# Fitting a nanobody to the helical face of IcaR

How do you grip a surface where oily side chains sit among charged ones? That is the problem posed by this site on IcaR, a helix-turn-helix transcriptional regulator from Myxococcota. Its helices mix leucines, alanines and phenylalanines with acids, amides and arginines. Covering a nonpolar patch is usually favorable, but covering a polar group costs energy unless something replaces the water it loses.

The target sequence: MSRQQAAGELSTADRILHAAELEFAAVGYAPARLADIAARAGIRRPSLLYHFESKELLYRAVVELAFDQLGAQLRRFMGGDGEFEAQLEAVVRSFASFLDARPTLAPILVRELIDDPDHDEDATRRGGGGPGRAIVLERVVPLLTLVENFIRERGAERLRPGLPVRAALVQVAANLLLRSSVGGLRVPLWGPGDHAMTLAKLLFFADHDPHDPLDPLDPK

The starting nanobody: QVQLQESGGGLVQAGGSLRLSCAVSGSSLFRLVVGWYRQAPGKQREFVASIDSYDITNYRDSVKGRFTISRDNAKNTVYLQMNSLKPEDTAVYYCNAEGSLRWGSGRYGRYWGQGTQVTVSS

Co-folded model of the target and the binder:
Amino acid sequence: MSRQQAAGELSTADRILHAAELEFAAVGYAPARLADIAARAGIRRPSLLYHFESKELLYRAVVELAFDQLGAQLRRFMGGDGEFEAQLEAVVRSFASFLDARPTLAPILVRELIDDPDHDEDATRRGGGGPGRAIVLERVVPLLTLVENFIRERGAERLRPGLPVRAALVQVAANLLLRSSVGGLRVPLWGPGDHAMTLAKLLFFADHDPHDPLDPLDPK
Amino acid sequence: QVQLQESGGGLVQAGGSLRLSCAVSGSSLFRLVVGWYRQAPGKQREFVASIDSYDITNYRDSVKGRFTISRDNAKNTVYLQMNSLKPEDTAVYYCNAEGSLRWGSGRYGRYWGQGTQVTVSS
Repeated sequence: MSRQQAAGELSTADRILHAAELEFAAVGYAPARLADIAARAGIRRPSLLYHFESKELLYRAVVELAFDQLGAQLRRFMGGDGEFEAQLEAVVRSFASFLDARPTLAPILVRELIDDPDHDEDATRRGGGGPGRAIVLERVVPLLTLVENFIRERGAERLRPGLPVRAALVQVAANLLLRSSVGGLRVPLWGPGDHAMTLAKLLFFADHDPHDPLDPLDPK
Repeated sequence: QVQLQESGGGLVQAGGSLRLSCAVSGSSLFRLVVGWYRQAPGKQREFVASIDSYDITNYRDSVKGRFTISRDNAKNTVYLQMNSLKPEDTAVYYCNAEGSLRWGSGRYGRYWGQGTQVTVSS
């Protein structure tokens, strides 16, 4: 009771953001209507517009909140004096958990990538080049760069020789993003296990000594 | 101007418990990821625990099962319950908050408290 009522103690602006996230994830940016978002938030459309002047500003706020929270979570694991492999594992696990806890984010990002106007002559008719493209460039690319720099700086001789770090990072992130966007198809497509961490380790790190009894990747 | 005020630190015997509080002013907790860091003498500041606006928590492995982070939105306060304390938990504990205060392309902020000393005697 009180915890559910505590969520209801959010400011009107914060309630609007939550309702908007649900609606944008359900129908996408272009079909989403402010009236439906206001109804989901328990207010009228003029009250919504008092807090957010446009659908575009509201969408930007939704996406910025999500990526600011993700960035804050990931930065925690990249600082300090921990073991690099454990820190990288924590980063990958945290990203996966974030997406699973925020099932609305992955579909939003996937739609922005699919609707890129540079790759589809019909993109402007579908609303391609929408507000999410700018947000991806302003939030996602710097976050990828932050993680890439962490991997290069802390990985050093542990990394697979010649590894294209940014590409490898994107491959891991794209797998997790898609996996989180397919709902009930996750198990039929990816199987019942969760192998993302094992595959990330195999991708990033140089071959282990096959005779090392402590190597967790050596089946012995 | 987000401000973080820690309280609850002190001296405790090994195996004991403490509860740290971080009172947040200047923004609601919904807009922030709030967490705890600690720094022992001669060591780098290290992550301990965090909680986001959807109550998703993360913990440093060495404190899992012993520490619990929680929040109370009505009091705009985040708590760290520390049980089964060990001498290696001795450190200054800092509350940290991160987030954007303005919607849209608003300024991203990182905020720190002053710290509270936790000392665990053997």

Residues are numbered sequentially along each chain, with no antibody numbering scheme. All structures and binding effects here come from computation, and none has been measured. Each variant carries one mutation in the nanobody and is compared with the baseline, the best design up to that point.

## In and around CDR2

Is Ile56Val likely to make the binder stickier toward the target? Yes, likely stickier. In CDR2, Ile56 rests against the target's Ala101. Valine gives up that contact, but its backbone hydrogen-bonds to the target's Gln73, and the binder's Asp52 gains a salt bridge to the target's Arg102. The shorter side chain may let the loop settle closer to these polar partners. Val56 joins the baseline.

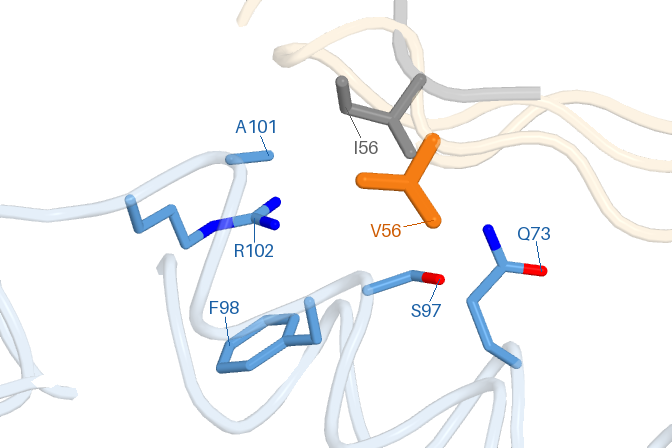
Ile56Val near the target's Gln73, Phe98, Ala101 and Arg102, with the old side chain gray, the new one orange and target residues blue. The close-ups each come from a single predicted structure, whose polar contacts are dashed; the text goes by what most predictions agree on, which may be fewer bonds.

Is the Tyr54Asp variant predicted to be a stronger or weaker binder than the baseline? Much weaker. Tyr54, also in CDR2, hydrogen-bonds to the target's Glu21 and lies against Glu21, Ala101 and Arg102. With aspartate, no reliable bound arrangement emerges. Removing the ring and putting a negative charge near Glu21 could both contribute.

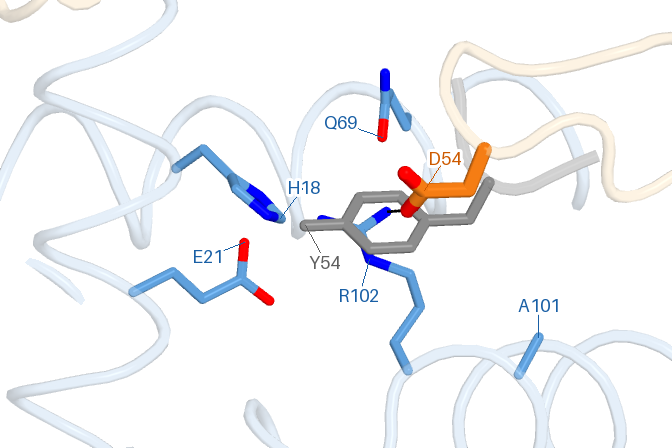
Tyr54Asp with the target's His18, Glu21, Ala101 and Arg102.

Is the nanobody expected to be a worse binder after Ser50Ile? No, it should bind about the same. Ser50, at the start of CDR2, hydrogen-bonds to the target's Gln73 and touches Arg76. Isoleucine leans on both but cannot make the hydrogen bond. Elsewhere, the binder's Asp52 and Ser100 gain hydrogen bonds, while its Phe30 loses one. The exchanges seem to cancel, and serine stays.

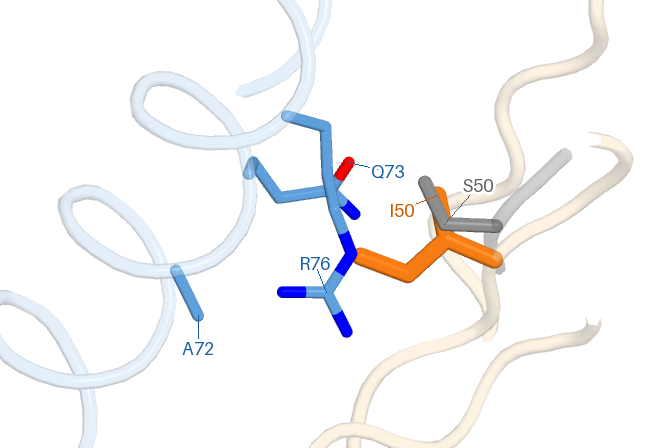
Ser50Ile beside the target's Ala72, Gln73 and Arg76.

## CDR3 opposite Arg75

Is Glu98Leu likely to make the binder stickier? No, likely far less sticky. The binder's Glu98 sits against the target's Ala72 and forms a salt bridge with Arg75. Leucine could in principle cover the alanine, but it offers the arginine no counter-charge, and the model finds no convincing complex.

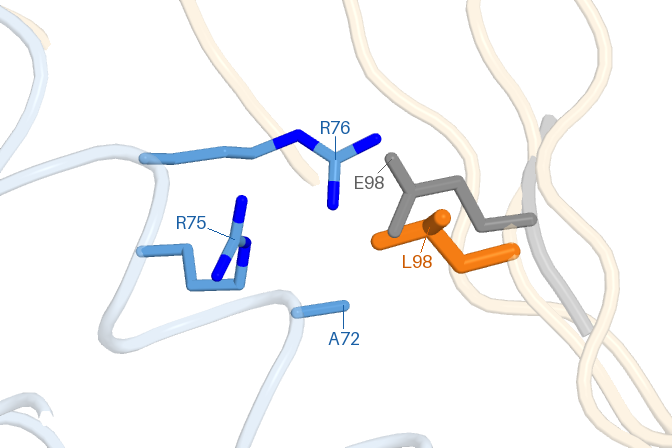
Glu98Leu facing the target's Ala72, Arg75 and Arg76.

Does Glu98Met give a stronger or weaker predicted binder than the baseline? Much weaker. Methionine is unbranched and flexible, closer to glutamate in shape, yet it also fails to yield a trustworthy docking. Reaching toward the target's Ala72 and Arg75 with a neutral chain is apparently not enough.

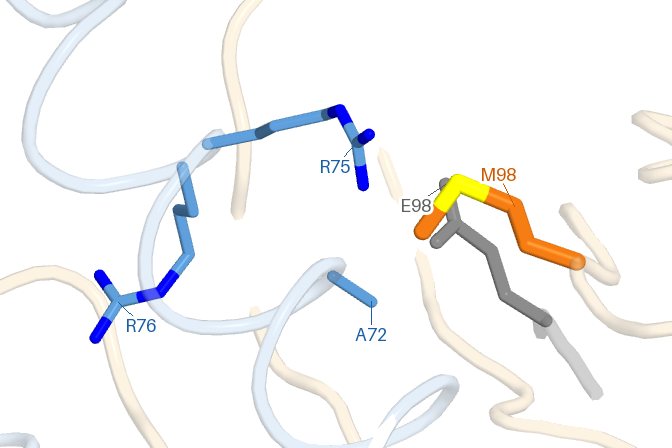
Glu98Met with the target's Ala72, Arg75 and Arg76.

Is the modelled binding worse after Glu98Gln? Yes, far worse. Glutamine keeps nearly the same shape as glutamate and can still hydrogen-bond, but the bound position is again uncertain. All three replacements remove the negative charge, which suggests that the salt bridge to the target's Arg75 is what matters. Glu98 stays.

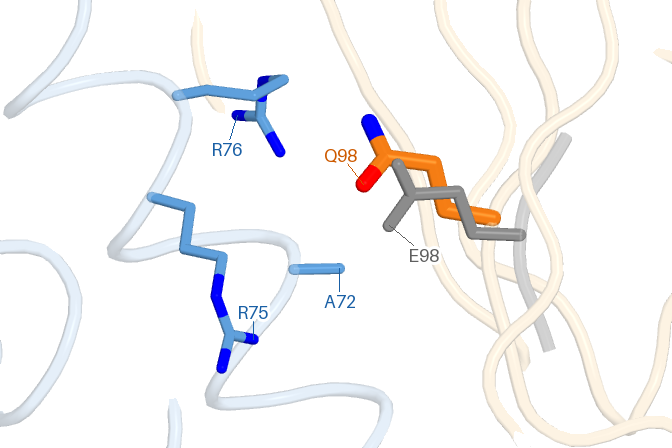
Glu98Gln next to the target's Ala72, Arg75 and Arg76.

## Between Gln69 and Gln73

Is Asp52Ile likely to make the binder stickier? No, likely less sticky. Isoleucine trades this CDR2 residue's salt bridge to the target's Arg102 for packing against Gln69 and Phe98. The binder's Tyr54 picks up the target's His18, but the backbone hydrogen bond from Val56 to Gln73 disappears. The added packing does not seem to repay the lost polar links.

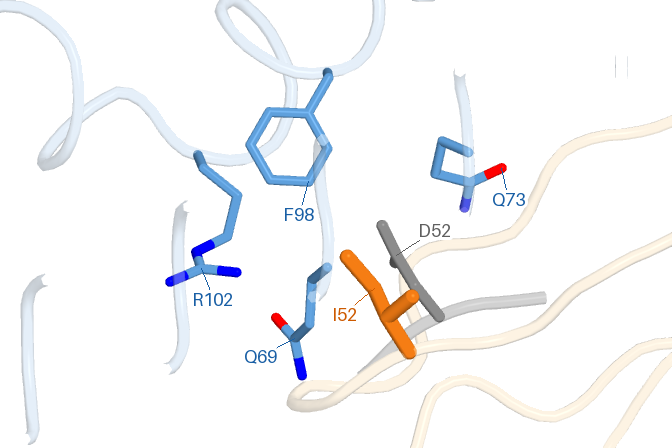
Asp52Ile among the target's Gln69, Gln73, Phe98 and Arg102.

Should Val33Ile be a stronger or weaker binder than the baseline? Weaker, by the prediction. Val33 in CDR1 fits against the target's Gln69, Ala72 and Gln73. Isoleucine shifts from Gln69 toward Arg76, and the binder loses hydrogen bonds from Phe30 to Gln69 and from Ser50 and Val56 to Gln73, though its Ser100 gains one to Asp68. The extra carbon may prop the surfaces apart.

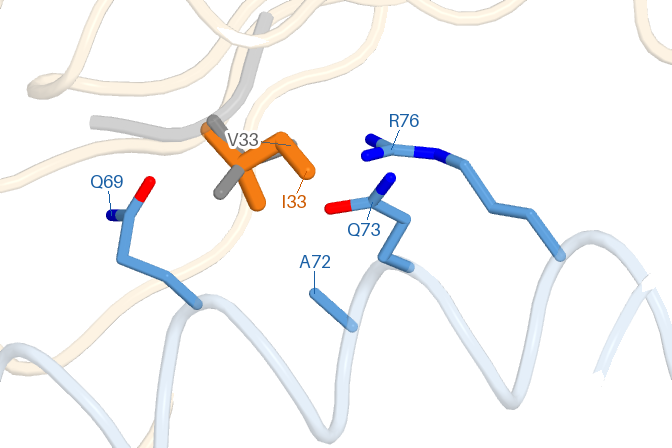
Val33Ile against the target's Gln69, Ala72, Gln73 and Arg76.

## Along the helix from Glu64 to Arg76

Is the nanobody expected to bind worse after Ser100Arg? No, it should bind better. Ser100 in CDR3 only grazes the target's Asp68. Arginine stretches along Glu64 and Asp68 and forms salt bridges with both, while the binder's Asp52 and Val56 gain packing on the target's Gln69 and Phe98, respectively. Pairing with the acids appears to outweigh the nearby positive charge of the target's Arg139. Arg100 joins Val56 in the baseline.

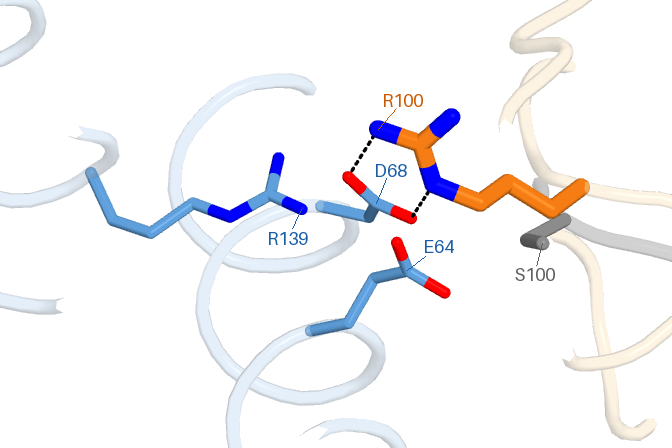
Ser100Arg with the target's Glu64, Asp68 and Arg139.

Is Leu32Ile likely to make the binder stickier? No, likely less sticky. Either side chain at this CDR1 position makes only glancing contact with the target's Gln69, so the contacts do not explain the decline.

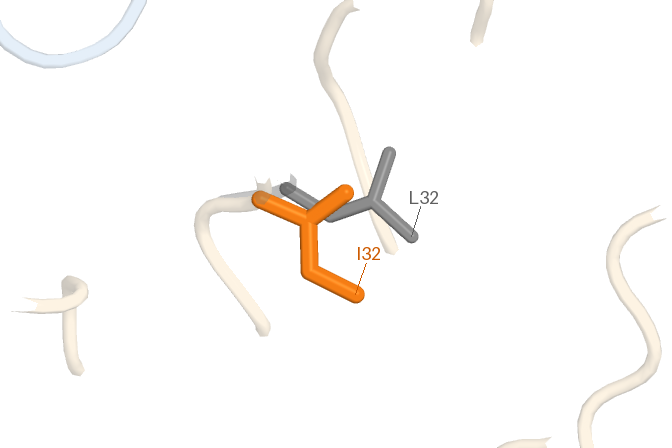
Leu32Ile, with no target residue close enough to be drawn.

Is Ser50Asn predicted to be stronger or weaker than the baseline? Weaker. Asparagine keeps serine's hydrogen bond to the target's Gln73 but no longer packs on Arg76. The binder also loses the hydrogen bond from Asn96 to Arg76, along with the packing of Phe47 on Phe77 and Val56 on Phe98. Since isoleucine was tolerated, the fit around Arg76 may matter more here than the bond to Gln73.

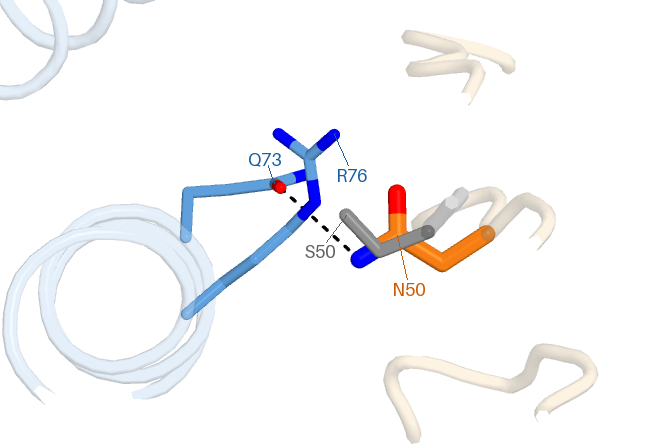
Ser50Asn beside the target's Gln73 and Arg76.

Is the computed binding worse after Tyr108Leu? Yes, far worse. Tyr108 in CDR3 lies against the target's Asp68 and hydrogen-bonds to Arg75. Leucine keeps the packing but loses the bond, and over in CDR2, Ser53 loses its backbone hydrogen bond to the target's Gln69. Tyrosine may help hold the whole interface in register, though this swap cannot separate the role of its ring from that of its hydroxyl.

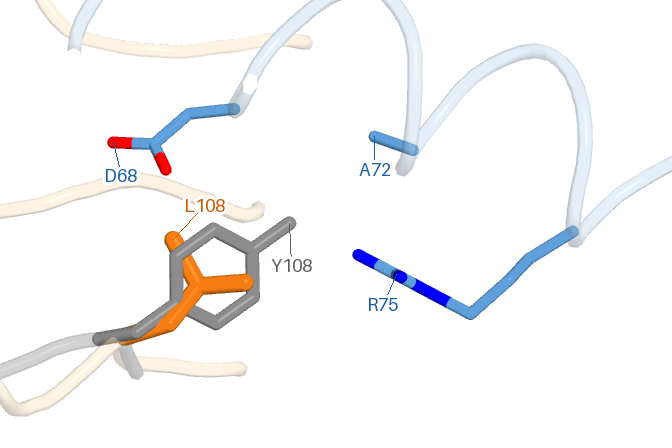
Tyr108Leu near the target's Asp68, Ala72 and Arg75.

Is Ser50Arg likely to make the binder stickier? No, likely far less sticky. Where serine sits neatly against the target's Gln73 and Arg76, arginine leaves the model without a dependable complex. A long, positive side chain next to Arg76 plausibly brings both crowding and repulsion. Ser50 is kept.

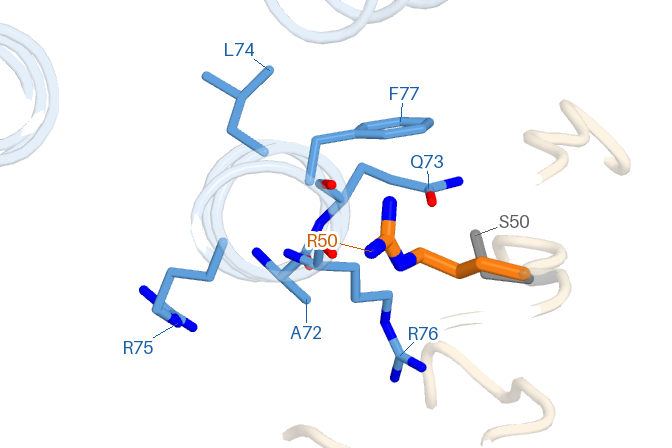
Ser50Arg, laid onto the earlier design's pose, with the target's Gln73, Arg75, Arg76 and Phe77.

## The flanking helices

Is the Tyr54Trp variant expected to be a stronger or weaker binder than the baseline? Much stronger. In this baseline, Tyr54 packs against the target's Glu21 and Arg102. Tryptophan keeps those contacts and extends to His18, Leu22 and Thr104, while the binder's Val56 now reaches the target's Ala101. Taken with the aspartate result, this suggests a patch that rewards a broad aromatic surface. Trp54 joins the baseline.

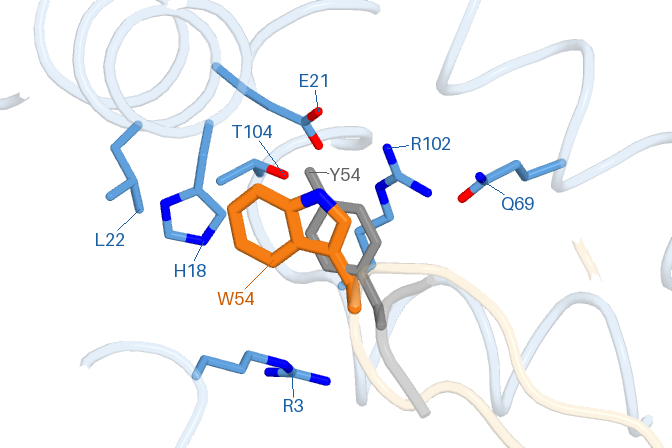
Tyr54Trp among the target's His18, Glu21, Leu22, Arg102 and Thr104.

Is the nanobody predicted to bind worse after Trp103Tyr? No, about the same. Trp103 in CDR3 covers a nonpolar patch formed by the target's Leu17, Phe52, Ala61 and Leu65. Tyrosine keeps Leu17 and Phe52, lets go of the others and adds a hydrogen bond to Asp14. That bond may make up for the smaller ring. The baseline keeps tryptophan.

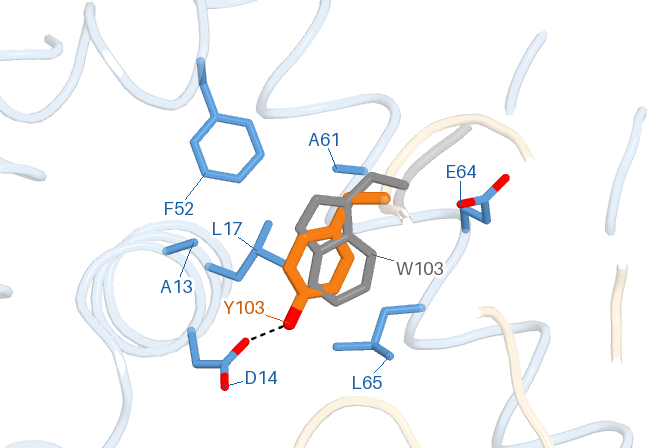
Trp103Tyr with the target's Asp14, Leu17, Phe52, Ala61 and Leu65.

Is Asn58Tyr likely to make the binder stickier? No, likely less sticky. Asn58 in CDR2 hydrogen-bonds to the target's Gln73 and Ser94 and touches Phe77. Tyrosine packs on all of these plus Ser97, and bonds to the backbone of Ser94 and Phe98. However, Gln73 loses its hydrogen bonds to both this position and Val56, and the binder's Trp103 shifts from the target's Leu17 toward Leu57. The larger ring may disturb more than it adds.

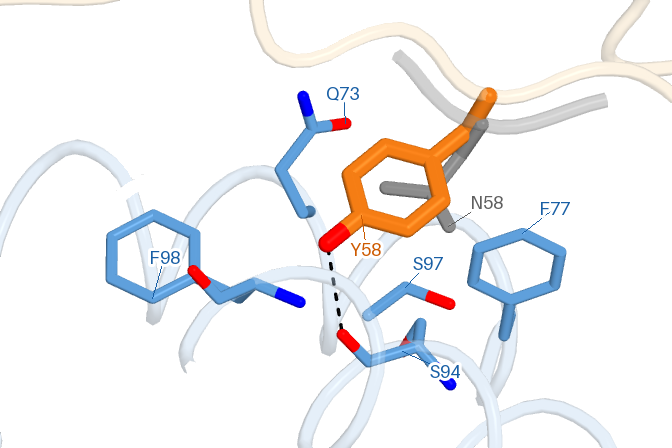
Asn58Tyr against the target's Gln73, Phe77, Ser94, Ser97 and Phe98.

## What IcaR asks of a binder

The best design overall is Tyr54Trp/Ile56Val/Ser100Arg. It is predicted to bind far better than the starting nanobody, with a confidently modelled interface.

Its sequence: QVQLQESGGGLVQAGGSLRLSCAVSGSSLFRLVVGWYRQAPGKQREFVASIDSWDVTNYRDSVKGRFTISRDNAKNTVYLQMNSLKPEDTAVYYCNAEGRLRWGSGRYGRYWGQGTQVTVSS

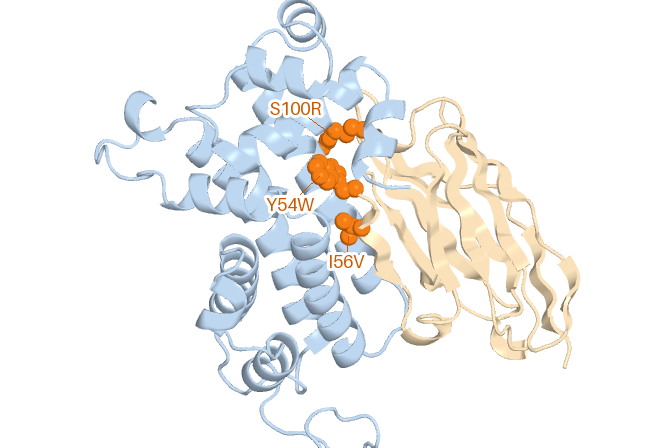
The whole final complex, with the target pale blue, the binder pale orange and the side chains that differ from the start as orange spheres.

The predictions favor matched charges along the target's central helix: glutamate at binder position 98 for the target's Arg75 and Arg76, and arginine at 100 for Glu64 and Asp68. Tyrosine at binder position 108 supports the same region, and aspartate at 52 pairs with the target's Arg102.

On the flanks, they favor aromatic rings. Binder position 54 does best with tryptophan, spread from the target's His18 and Leu22 to Arg102 and Thr104. At 103, tryptophan and tyrosine serve about equally against the target's Leu17 and Phe52.

Around the target's Gln69 and Gln73, they favor compact residues that leave the hydrogen bonds intact: valine at binder positions 33 and 56, asparagine at 58, and serine at 50, where isoleucine is also tolerated. Leucine is preferred to isoleucine at 32, for unclear reasons.

The modelled losses are largest when the binder gives up its charge at 98, trades its ring for aspartate at 54 or leucine at 108, or places arginine at 50. Extra bulk at 33 or 58 is also best avoided.